Side-chain swaps in a minibinder against a DUF1801 protein

Our target is a DUF1801 domain-containing protein from an unclassified Roseibium. The site we're looking at combines strands and loops, with a tryptophan and several positively charged side chains.

Here is the target: MKEETQSDEIYGHYAPPVRQRLLQLRRLILETARKNAAVGDLQETLKWGQPSFMTVKPKTGTTIRIDKDKSEVSDVVLFVHCQTSLVSEWRVLYPHLCFGGNRSVHFRADEPLPEAEISQMVSMALRYHLYKAPRTVS

And here is the starting binder, 70 residues long: NVTGLSARERRLFRLRGRELRRRLGGARAYEVLKREYQAYMLRVKGEEASEEIFGNLLWVLEPEEERERQ

Folding the sequences together gives this model.
Amino acid sequence: MKEETQSDEIYGHYAPPVRQRLLQLRRLILETARKNAAVGDLQETLKWGQPSFMTVKPKTGTTIRIDKDKSEVSDVVLFVHCQTSLVSEWRVLYPHLCFGGNRSVHFRADEPLPEAEISQMVSMALRYHLYKAPRTVS
Amino acid sequence: NVTGLSARERRLFRLRGRELRRRLGGARAYEVLKREYQAYMLRVKGEEASEEIFGNLLWVLEPEEERERQ
């Protein structure tokens, strides 16, 4: 089996519990994009050493980044641009989740990821420019 | 407060961040720039800057990320 070789290069330096959660987040991000025809494929790259997922051609949403939690309040983090409304919207939808400022949602590695909530938040991020677009422009 | 910096200060950090990324790679550049930003905020503005506020800086410094405010 050779499918994890690229994954090892990007994610191999993380401690195993964190790596496992980051790979789960990656799967949810990619699956959410594939399930939405308007989004299509994502460009996956590293920004400041952080796995980053960008919508390209068309740019339907805002960039998602994931990483271990460098503040150590939690174990893994999903980030969006701090100037979007996403985290404020997510706080309304999911008041039971742990958010940081205007740009992050945080998870523990010793608990199951809330996959349905994450998929919805990812869908909102990947389609951000679709639902925030002026409706009078049509 | 999203970054605690003026537009001129953000421009200077953008140039510094680009230099650090070119020389050190992204992960190391992150750590070095964070220390420089936190020291600057404390020394010049009298403020302790958290990891969260530094993260805001990194987002607004990227040219692609600046367009999110359209």

Every structure and binding verdict here is a computed prediction, with nothing measured. Each trial makes its swaps on the best design so far, which we'll call the baseline.

At the start, binder residues R21, A29, Y30, L33 and L58 gather around the target's W48. The binder's third helix also reaches target R65, R103 and the loop from V80 to Q83.

In trial 1, making R21->S, N56->D and R69->A is expected to lower affinity for the target. On the third helix, D56 trades packing against target C82 for a salt bridge to target R103. But S21, on the first helix, only grazes target W48, and A69 loses the arginine's hold on target Q83. Those losses may outweigh the new bridge.

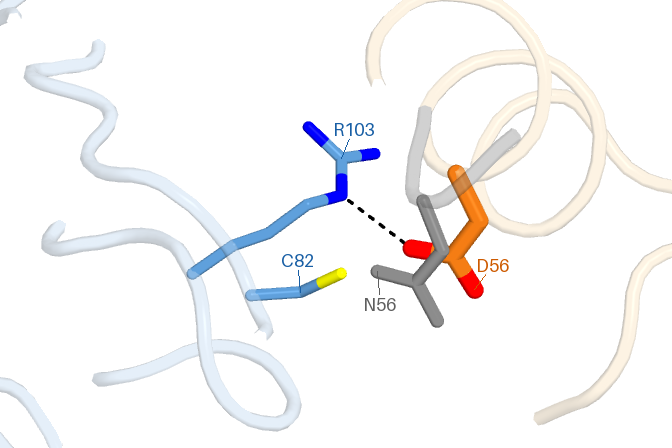
Binder swap N56->D beside target C82 and R103, with the old side chain gray, the new one orange and target residues blue. Dashes in these pictures mark polar contacts in a single prediction; the text counts only contacts that most of the models share.

Trial 2 brings G26->A, E52->D and E62->D, after which the binder shows a large predicted loss in affinity. In the baseline, E52 pairs with target R103 and E62 hydrogen-bonds to target W48, which G26 skims. Aspartate keeps the charge but shortens the reach. That may matter, though the variant has no reliable bound structure to check.

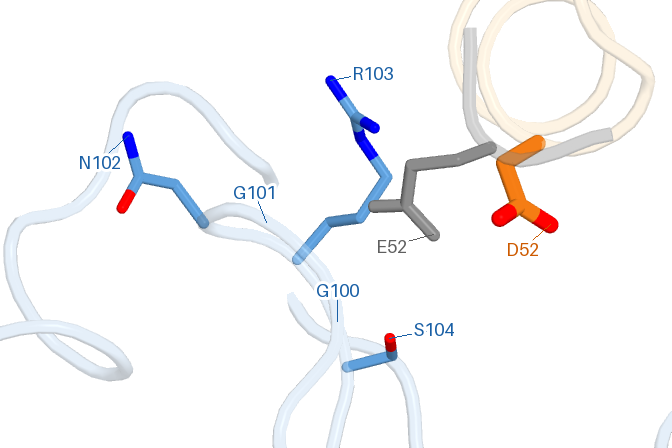
Binder swap E52->D with the target stretch from G100 to S104.

Under trial 3's Y30->F, E51->R and E68->D, predicted binding is much worse. The swaps remove a hydroxyl near target W48 and K70, reverse a charge beside target S71, and shorten the partner of target K59. The binder can't be placed with confidence, so the cause stays open.

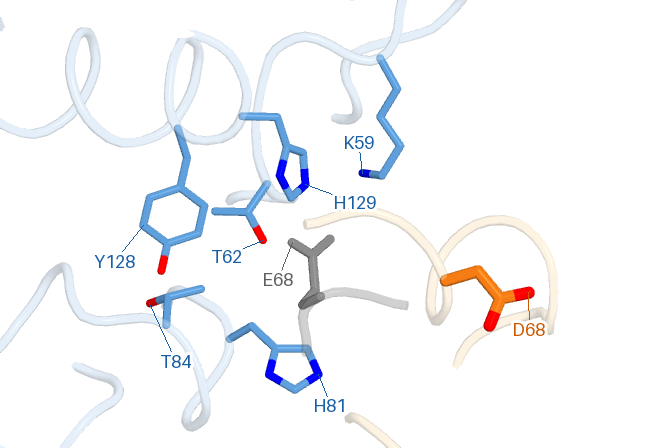
Binder swap E68->D, overlaid on the baseline pose, near target K59 and T62.

Looking at A27->L and E65->Y in trial 4, the computed verdict is strongly unfavorable. The small A27, on the second helix, brushes target W48 and G49, while binder E65 forms a salt bridge with target R65. Added bulk or lost charge could be responsible, but the new pose is uncertain.

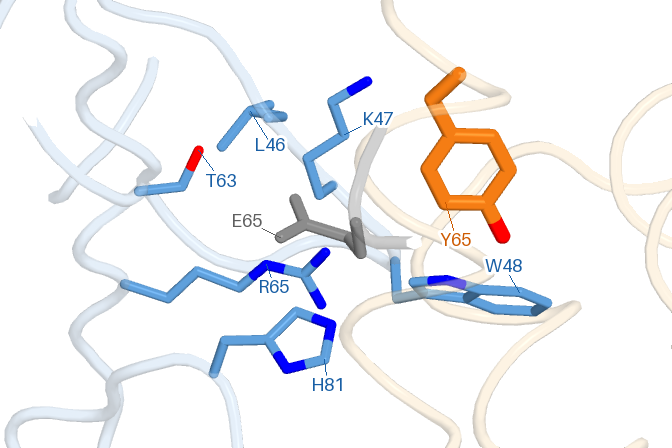
Binder swap E65->Y, overlaid on the baseline pose, near target K47, W48 and R65.

Binding-wise, trial 5's variant, with A27->G, E52->D and E65->N, is predicted to be badly impaired. Again we have no dependable pose. Glycine may loosen the helix, aspartate may fall short of target R103, and neutral asparagine can't form a salt bridge with target R65.

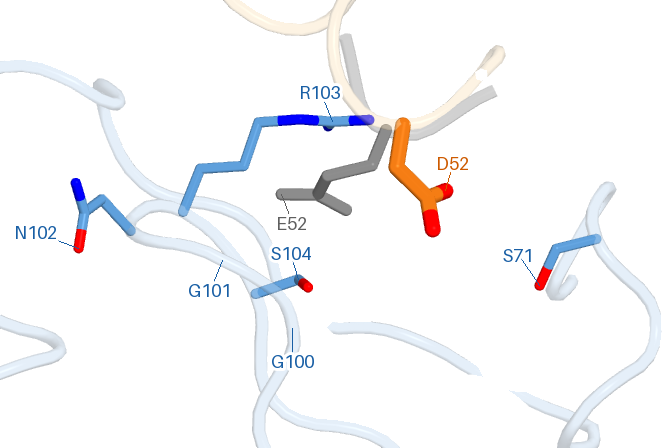
Binder swap E52->D, overlaid on the baseline pose, near target G101 and R103.

In trial 6, Y30->E with W59->Q is expected to lower affinity. E30 stays against target W48 and forms a salt bridge to target K70, but binder E31 loses its own bridge to that lysine. On the third helix, W59 lies across target T63, R65 and F79 through H81, whereas Q59 hydrogen-bonds along target V80 to C82. Binder E52 also loses a backbone hydrogen bond to target R103. The new polar contacts apparently don't repay the losses.

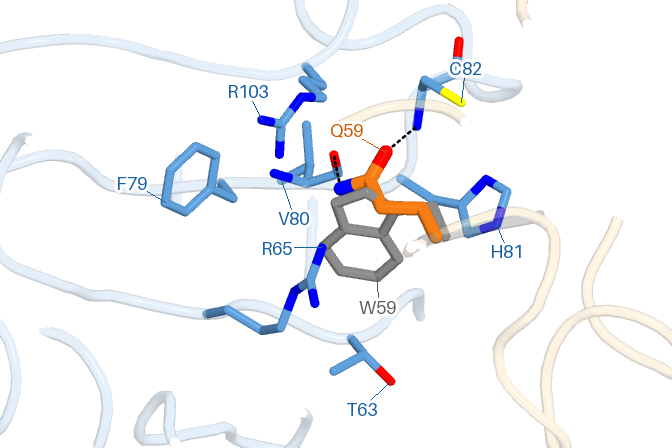
Binder swap W59->Q with target R65, V80, H81, C82 and R103.

After R21->M, A27->I and E65->K in trial 7, the binder shows a steep drop in modelled affinity. The first two swaps alter the surroundings of target W48, and the third puts a positive charge where glutamate paired with target R65. Repulsion is plausible, though there is no trustworthy pose to confirm it.

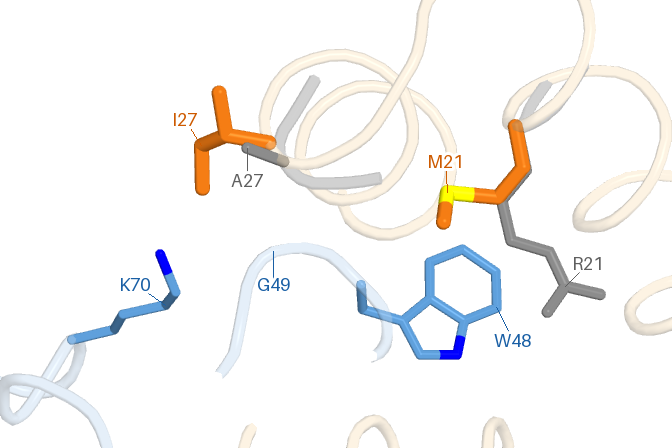
Binder swaps R21->M and A27->I, overlaid on the baseline pose, near target W48, G49 and K70.

Under trial 8's E51->L, V60->T and E62->F, binding is predicted to be far worse. All three sit on the third helix, where E51 rests on target S71, V60 skirts target H81 and Q83, and E62 bonds to target W48. The new placement is unresolved, but losing acids plausibly suits this basic site poorly.

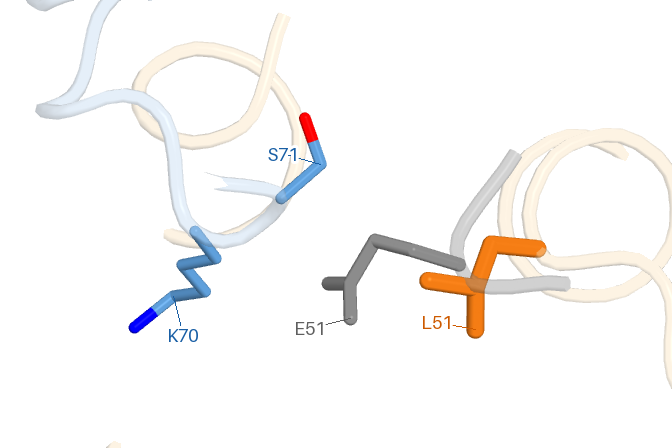
Binder swap E51->L, overlaid on the baseline pose, beside target K70 and S71.

For Y30->E, E62->L and E65->T in trial 9, the predicted verdict is heavily unfavorable. The binder gives up a ring against target W48, a hydrogen-bond acceptor for that same tryptophan, and the acid facing target R65. No convincing complex emerges to tell us which matters most.

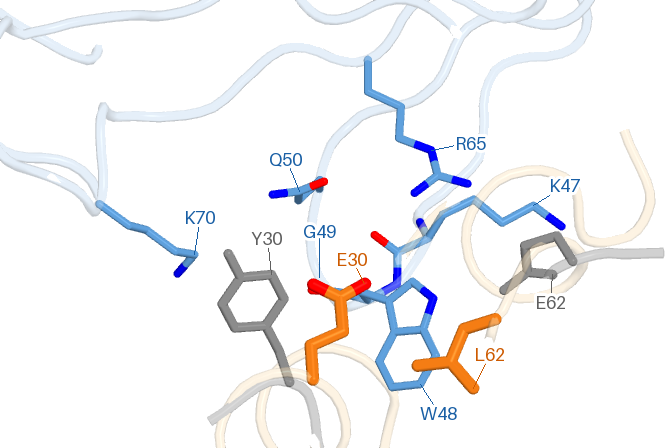
Binder swaps Y30->E and E62->L, overlaid on the baseline pose, near target W48, R65 and K70.

Trial 10's variant, with G17->M, A27->W and E65->L, is severely impaired in predicted binding. Large side chains replace small ones at the edge of target W48, and target R65 loses its salt-bridge partner. Crowding may contribute, although the bound arrangement is unclear.

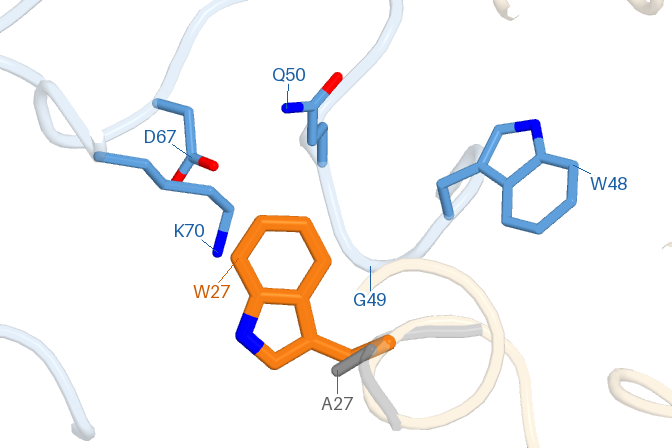
Binder swap A27->W, overlaid on the baseline pose, near target W48, G49 and Q50.

In trial 11, Y30->R with W59->D is expected to raise affinity greatly. Like the tyrosine, R30 lies against target W48, but it also hydrogen-bonds to that residue's backbone, touches target Q50 and forms a salt bridge with target D67. D59 exchanges the tryptophan's broad packing for salt bridges to target R65 and R103, plus backbone hydrogen bonds with target H81 and C82. A backbone bond to target R103 passes from binder E52 to G55.

Compare trial 6, which changes the same positions. Glutamine also bonds to this loop, so charge matching may make the difference, though we can't credit either swap alone. Both carry forward into the new baseline.

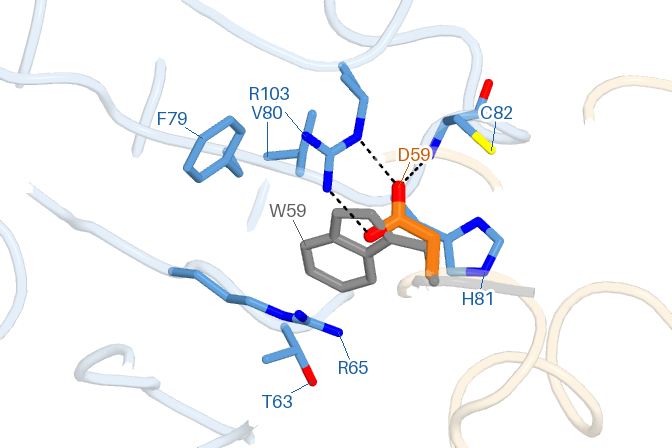
Binder swap W59->D with target R65, H81, C82 and R103.

After trial 12's N56->Q and E64->A, the binder shows a large predicted loss against that baseline. N56 nestles against target C82, while E64 has no lasting target contact. The longer glutamine may fit poorly, but without a credible pose we can't exclude an indirect effect of the alanine.

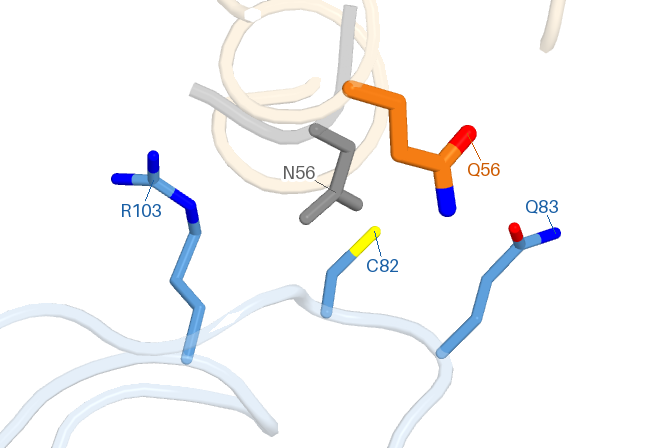
Binder swap N56->Q, overlaid on the baseline pose, near target C82, Q83 and R103.

Under L42->A and R69->Q in trial 13, predicted binding is essentially unaffected. Neither position holds on to the target in the baseline or the variant, which fits the result. We keep the baseline.

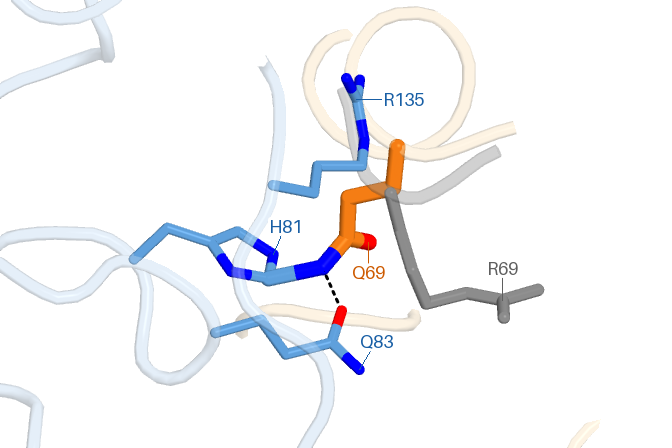
Binder swap R69->Q with target H81, Q83 and R135.

Looking at R30->Y, I53->Q and D59->W in trial 14, the computed verdict is unfavorable. The restored rings pack much as they did originally, but the salt bridges from these positions disappear, along with binder G55's bond to target R103. Position 53 stays off the interface, so this supports the value of R30 and D59 as a pair.

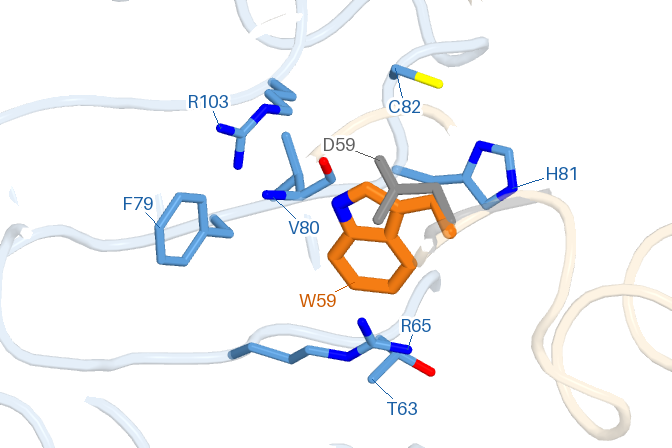
Binder swap D59->W with target T63, R65, F79, V80, H81 and R103.

Binding-wise, trial 15's variant, with A27->Q and R30->N, is predicted to be greatly impaired. Q27 makes only glancing contacts. N30 keeps the packing and hydrogen bond at target W48 but loses target Q50 and D67. That suggests arginine's length and charge matter, although Q27 may share the blame.

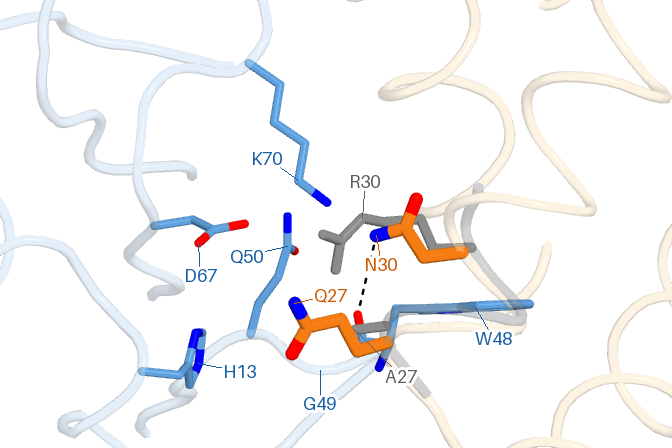
Binder swaps R30->N and A27->Q with target H13, W48, Q50 and D67.

In trial 16, making E52->T, L58->I and E65->Y is expected to lower affinity sharply. I58 still meets target W48, but T52 loses the packing on target G101, and Y65 loses the hydrogen bond to target T63. A new contact between binder E51 and target S71 apparently can't compensate.

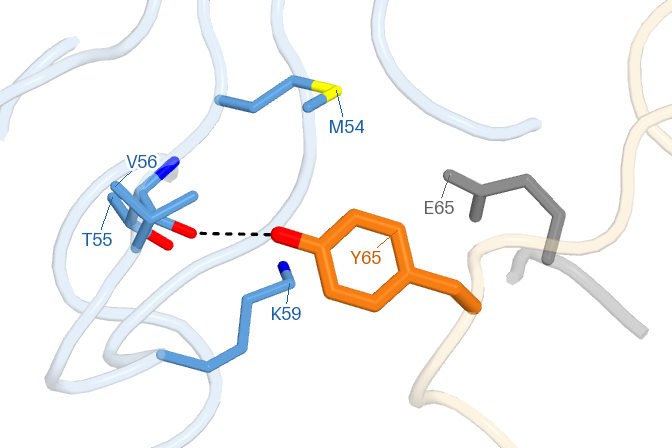
Binder swap E65->Y, with the old binder overlaid on the new pose, near target M54, T55, V56 and K59.

After L12->F, A49->V and P63->D in trial 17, the binder shows a predicted gain in affinity, and we keep all three. F12 on the first helix and V49 in a loop make no stable target contact, and D63 only brushes target H81. The gains appear elsewhere: binder R30 meets target K70, E52 hydrogen-bonds to the backbone of target G101, and D59 packs against target R103. Removing a proline may help the third helix settle, but the swapped residues' own contacts don't explain the result.

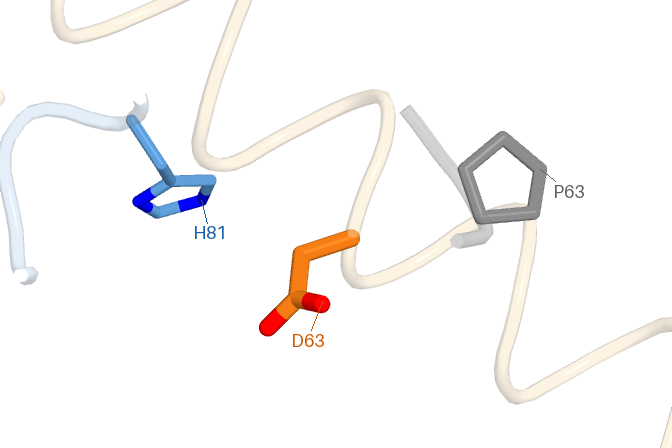
Binder swap P63->D beside target H81.

That gives us the best design overall, predicted to bind far better than the start. It carries L12->F, Y30->R, A49->V, W59->D and P63->D.

Here is its sequence: NVTGLSARERRFFRLRGRELRRRLGGARAREVLKREYQAYMLRVKGEEVSEEIFGNLLDVLEDEEERERQ

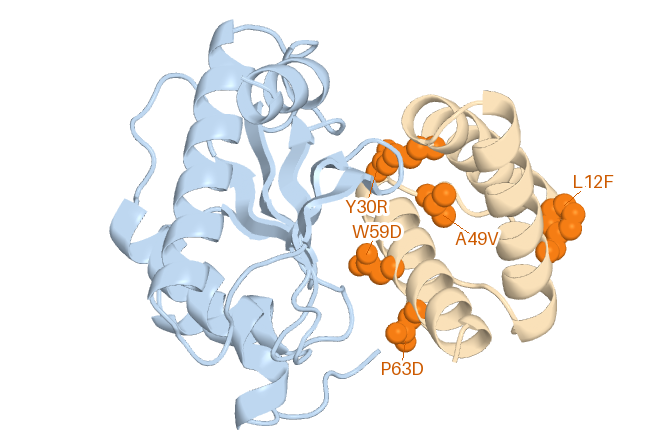
The whole final complex, with the target pale blue, the binder pale orange and side chains that differ from the start as orange spheres.

So what does this target want? The predictions favor surrounding its W48 with the binder's nonpolar A29, L33 and L58 and the long arginines at 21 and 30. They favor R30 together with a small acid at 59, which bonds to target H81 and C82 and pairs with target R103. One reservation is that R30 ends up close to the like-charged target K70.

Along the third helix, they favor keeping glycine at 55 for its backbone bond to target R103, asparagine at 56 against target C82, and glutamate at 62, which finishes in salt bridges with target K47 and R65. Glutamates at 51 and 52 meet target K70 and G101, and position 63 may be better without proline.

As for what to avoid, every variant that replaces binder A27, E51, E52, E62 or E65 is predicted to bind far worse, even when glutamate merely shortens to aspartate. Those swaps always come with others, so no single position is proven essential. Still, the predictions favor keeping alanine at 27 and long, acidic side chains facing this positively charged site.